# Minibinder variants against ribosomal protein uL22

The target was large ribosomal subunit protein uL22 from Mycoplasmopsis pulmonis.

Target sequence: MEVRALLKTVRVSSKKASLVANLFRHQSTANAISILKNTNKKSAPIFLKILNSAISNAVNNHGLDASKLYVSNVMVNEGPTLKRFQPHSQGRATRILKRTSHLSVMVSER

Starting binder sequence: SDFIPIRLFQEKGGKKRLLTIWISKDIFEDDEDASEEEKNEYLKALFKSAVKDAVKIGFDEKFVKKILVKKFKKYFKNFKYSEDD

Folding the sequences together gives this model.
């Protein structure tokens, strides 16, 4: 049984988030938590939030054994790019691009 | 916190489906000058993406849309929704 948590539209590049995803994919949830807590990257605390959400759902709502849980997959997909038209008070407007990513964490029992 | 949790739970034919979708609520906070049109365009794209992901997992589309519309309207005042979108 695979339990998922999705985070839509986080302000982190998909390339940078993918590097962090690779660090904890396929690890036990205990190891994954340790890895994420000790990773000094913007996406690490974000991944930790959704990992904890998936673990809580697996244990509390599906009765799965926390000691058997592992990270079966981590997915990083590009989200929409928010195009901003920011007026400058003294002149021409500036277009700003704000990139987003969609993050997914899946946990299963071994 | 900076995220809105949307919990989807559906039991169908003895199968239980659970999905938590976390949506960032502060996407517009660091750009207060975004127009209402820009905000709505983004919210529509986000809504469609979330529906697609839930349906891919096996949730009923009407069920998902009903829950998501309520949450989006609660947290995003200018969110417009059409049943045919």

All structures and binding effects described here came from computation rather than experiment.

## W to L at position 22, I to F at 23, K to S at 56

The first design changed the binder's W to L at position 22, I to F at 23 and K to S at 56, and the predicted effect was neutral. L22 kept the backbone hydrogen bonds joining the binder's second strand to target L6 and K8, but lost the indole's contacts with target K49 and S53. F23 settled against target K8 and binder D2 paired with target K49, possibly compensating. Position 56 made no lasting contact either way. The starting sequence remained the reference.

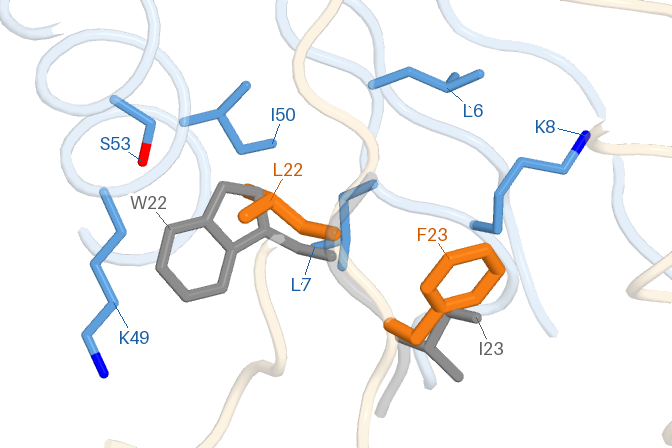
W to L at 22 and I to F at 23, with old side chains gray, new ones orange, and target residues including K8, K49 and S53 blue. Each close-up shows one of several predicted models, with close polar atoms joined by dashes; some don't hold up in repeat predictions, and the text doesn't count them.

## L to S at position 18, I to Y at 27, A to E at 34

Changing L to S at position 18, I to Y at 27 and A to E at 34 was predicted to stabilize the complex. Where leucine had simply rested against target N57, N61 and H62, serine hydrogen-bonded to N57 and H62, a plausible match for this polar patch. In the binder's loop, Y27 traded target T9 for P80, L82 and T100, and E34 formed a salt bridge with target R84. Their contributions could not be separated here, and all three entered the new reference.

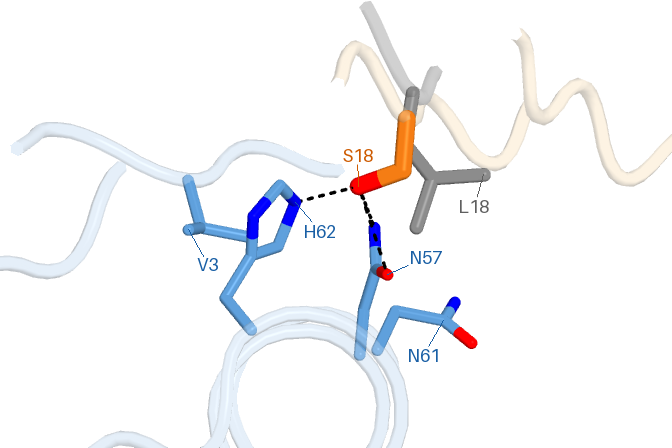
L to S at 18, beside target N57, N61 and H62.

## W to V at position 22, S to F at 24

The combination of W to V at position 22 and S to F at 24 was computed to be strongly unfavorable. Both original residues had made backbone hydrogen bonds to target K8, and W22 had covered target L7, K49 and S53. The variant could not be placed reliably, so lost packing at 22 and crowding at 24 were only possible explanations. The reference stood.

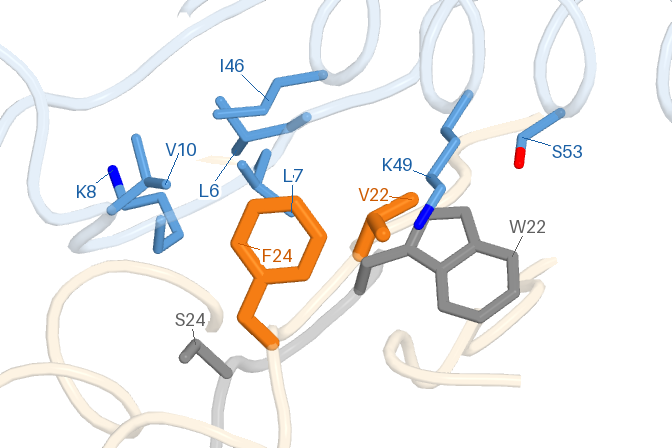
W to V at 22 and S to F at 24, with target L7, K8, V10 and K49.

## S to A at position 24, I to E at 57

Changing S to A at position 24 and I to E at 57 was predicted to boost binding. A24 preserved the backbone bond to target K8, which needed no hydroxyl. On the binder's first helix, E57 lay against target R4 as isoleucine had, and added a salt bridge to it. That charge pairing was the more visible explanation, although neither change was tested alone. This design became the reference.

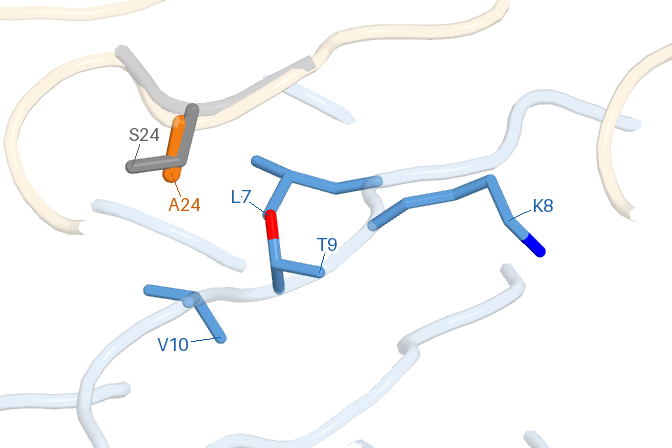
S to A at 24, alongside target L7, K8, T9 and V10.

## E to A at position 34

For E to A at position 34, a return to the starting residue, the predicted effect was positive. Glutamate had touched target L82 and formed a salt bridge with target R84, whereas alanine made no persistent contact. The contacts did not explain the gain, though an exposed salt bridge can cost as much in desolvation and lost mobility as it returns. A34 was carried forward.

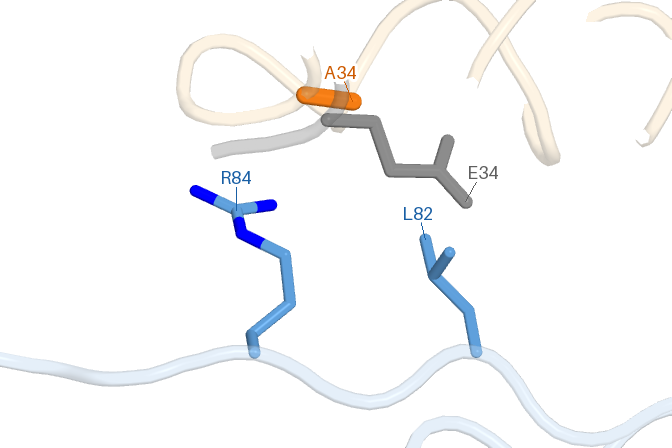
E to A at 34, near target L82 and R84.

## T to N at position 20

Changing T to N at position 20 was predicted to diminish binding. The backbone bond to target L6 survived, but asparagine hydrogen-bonded to target S53 instead of N57, and binder S18 shifted its contacts nearby. Threonine's branched side chain generally suits a strand better, and it may also have placed its hydroxyl well for target N57. The reference kept T20.

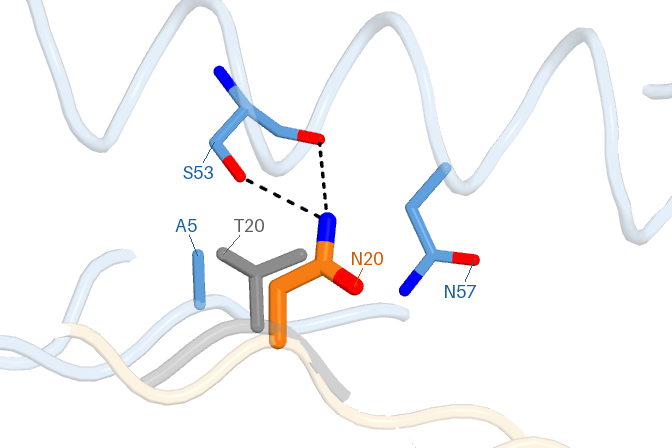
T to N at 20, among target A5, S53 and N57.

## S to Y at position 18, E to P at 57

Together, S to Y at position 18 and E to P at 57 were predicted to destabilize the complex severely. Y18 lay against target N61 and H62 without serine's hydrogen bond to H62. P57 lost both the packing and the salt bridge with target R4, and proline could also have distorted the helix. Either change might have dominated, and neither was kept.

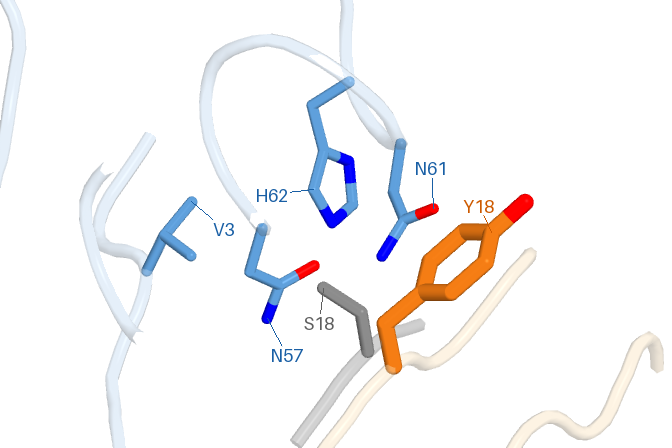
S to Y at 18, with target N57, N61 and H62.

## W to S at position 22, D to Q at 31

The predicted effect of W to S at position 22 with D to Q at 31 was negative. S22 retained the strand pairing and touched target L7, but no longer reached target K49 or S53. Neutral Q31 gave up a salt bridge with target R84 and rested on target L82. Reduced burial and lost charge pairing were both plausible costs, and the reference was unchanged.

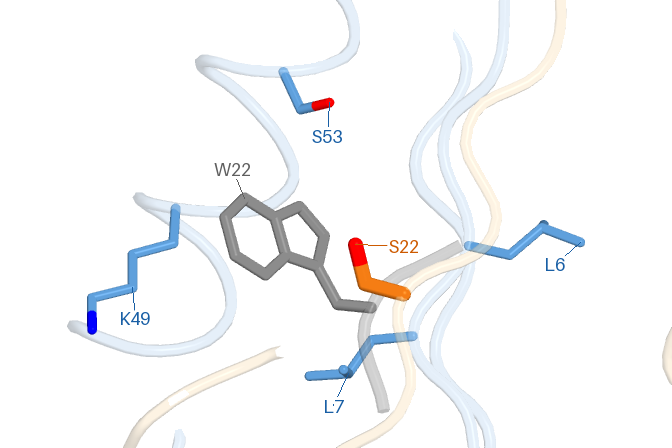
W to S at 22, with target L6, L7, K49 and S53.

## T to L at position 20, Y to F at 27, E to Y at 57

A design with T to L at position 20, Y to F at 27 and E to Y at 57 was computed to be unfavorable. L20 kept its backbone bond but lost threonine's contacts with target S53 and N57. F27 exchanged target T9 for P80, while Y57 lay across target R4 and L6 with no salt bridge. The added nonpolar surface apparently did not repay the lost polar interactions, and the design was set aside.

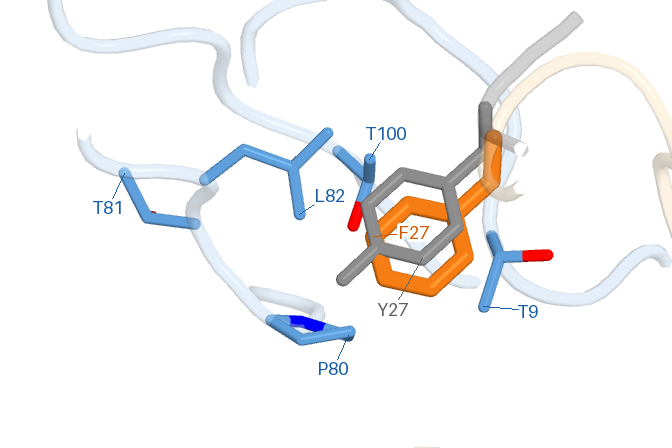
Y to F at 27, near target T9, P80, L82 and T100.

## T to A at position 20

On its own, T to A at position 20 was predicted to destabilize the complex. Alanine still paired with target L6 and touched target A5, but lost the packing on target S53 and the hydrogen bond to N57. As with asparagine, the result suggested that threonine contributed more than its backbone, so T20 stayed.

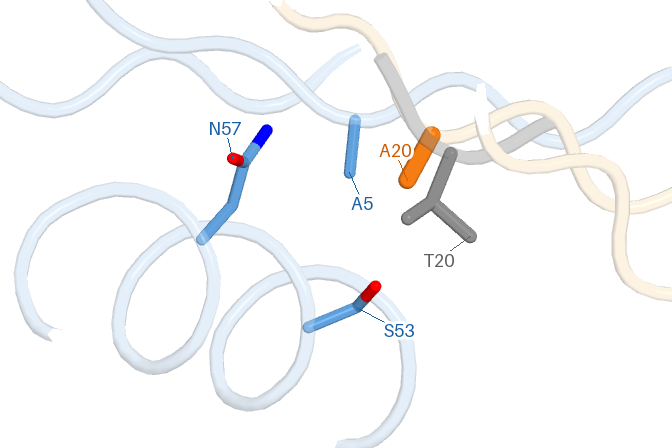
T to A at 20, beside target A5, S53 and N57.

## F to Y at position 9, S to F at 18, I to V at 23

Changing F to Y at position 9, S to F at 18 and I to V at 23 was predicted to diminish binding sharply. Y9 lost contact with target N61, while V23 moved closer to target K8. F18 lacked serine's hydrogen bond to target H62, and binder T20 lost its bond to target N57. Both designs with a ring at 18 had now fared badly, hinting that bulk was unwelcome there, though each carried other changes. The reference held.

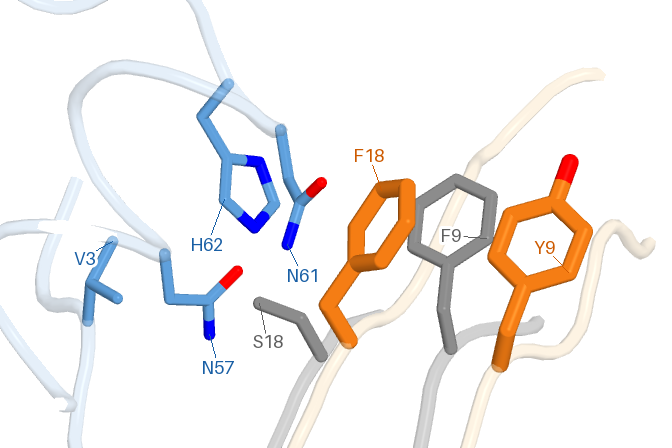
S to F at 18 and F to Y at 9, with target N57, N61 and H62.

## Y to I at position 27

Changing Y to I at position 27, which restored the starting residue, was computed to be favorable. Tyrosine had touched target T9, L82 and T100. Isoleucine sat against target T9 and R11, with its backbone hydrogen-bonded to R11. Binder D31 also gained a salt bridge with target K98, so the loop may have seated better, even though A24 lost its backbone bond to target K8. This design became the reference.

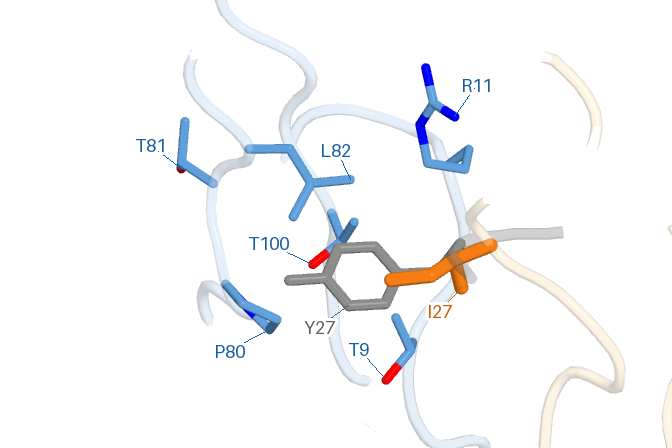
Y to I at 27, among target T9, R11, L82 and T100.

## F to Y at position 3, W to P at 22, A to D at 24

For F to Y at position 3, W to P at 22 and A to D at 24, the predicted effect was strongly negative. F3 had occupied a hydrophobic patch of target L7, V10 and I46, W22 had paired with the target strand, and A24 had only grazed it. No dependable bound structure emerged. Proline lacks the amide hydrogen used in strand pairing, making it a likely but unproven culprit. None of the changes was retained.

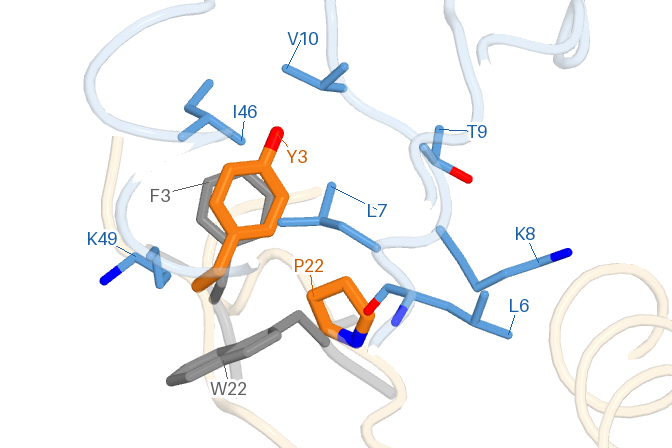
W to P at 22 and F to Y at 3, overlaid on the reference's pose beside target L6, L7, K8 and I46.

## K to I at position 16

The single change of K to I at position 16 was predicted to destabilize the complex greatly. Lysine had only brushed target M1, N61 and H62, and isoleucine made firmer contact with H62. Elsewhere, binder T20 lost its hydrogen bond to target N57 and F3 left target I46. The strand may have shifted, but the local contacts did not explain so large a penalty. K16 was retained.

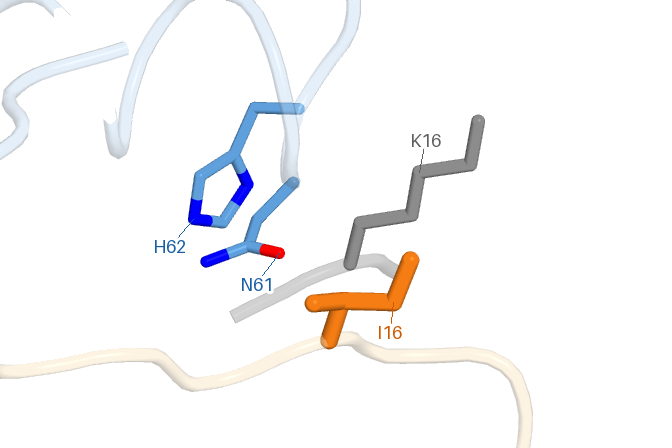
K to I at 16, near target N61 and H62.

## A to P at position 34, D to Q at 53

Combining A to P at position 34 with D to Q at 53 was computed to be highly unfavorable. A34 had scarcely met the target, whereas D53 had lain against target L6 and formed a salt bridge with K8. The variant's placement was too uncertain to read new contacts. Losing the charge or constraining the loop could each have contributed, and the reference stood.

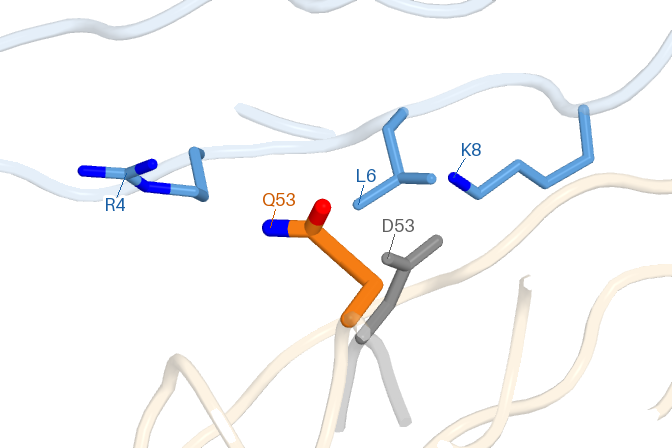
D to Q at 53, with target R4, L6 and K8.

## Y to Q at position 42

Changing Y to Q at position 42 was predicted to diminish binding. Tyrosine had hydrogen-bonded to target T9 and packed against T9 and P80, while glutamine merely skimmed target L82. Binder I27, D31 and E38 also lost polar links to target R11, K98 and R84, respectively, suggesting that the ring helped brace this region. Y42 stayed.

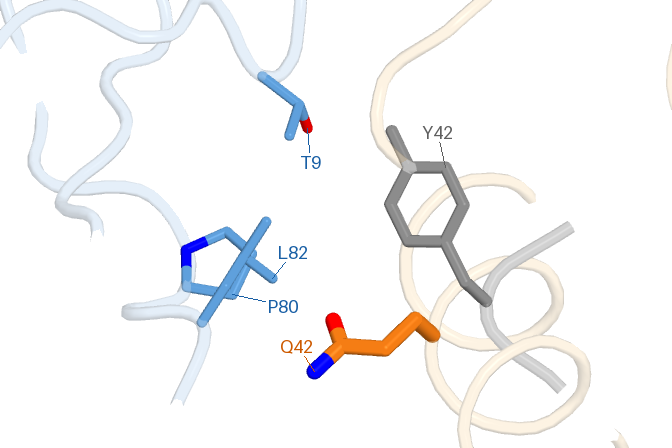
Y to Q at 42, beside target T9, P80 and L82.

## The best design and what the predictions favored

The best design was the reference established by Y to I at position 27, and it was predicted to bind far better than the start.

Final binder sequence: SDFIPIRLFQEKGGKKRSLTIWIAKDIFEDDEDASEEEKNEYLKALFKSAVKDAVKEGFDEKFVKKILVKKFKKYFKNFKYSEDD

Its confidently modelled complex carried three net changes: L to S at position 18, S to A at 24 and I to E at 57.

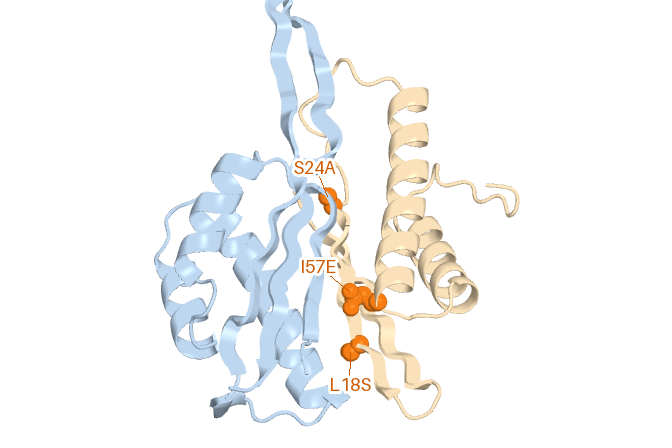
The whole final complex, with the target pale blue, the binder pale orange, and side chains that differ from the start as orange spheres.

The predictions favored a binder strand paired with target L6 and K8 through positions 20 and 22. Threonine suited 20, where it reached target N57. Position 22 appeared to want a sizeable hydrophobic residue, with tryptophan retained and leucine tolerated alongside other changes. Small, polar serine was preferred at 18, facing target N57, N61 and H62.

Around that strand, the favored binder placed F3 on the target's hydrophobic patch, I27 and Y42 against target T9, and acidic D31, D53 and E57 opposite target R84, K8 and R4, respectively. Extra contacts did not always help, since alanine beat glutamate at 34 and lysine beat isoleucine at 16. Single changes argued against replacing T20 or Y42. Combined changes argued, less directly, against rings at 18, small residues at 22, bulk or charge at 24, neutralizing those acids, and proline in the pairing strand or helix.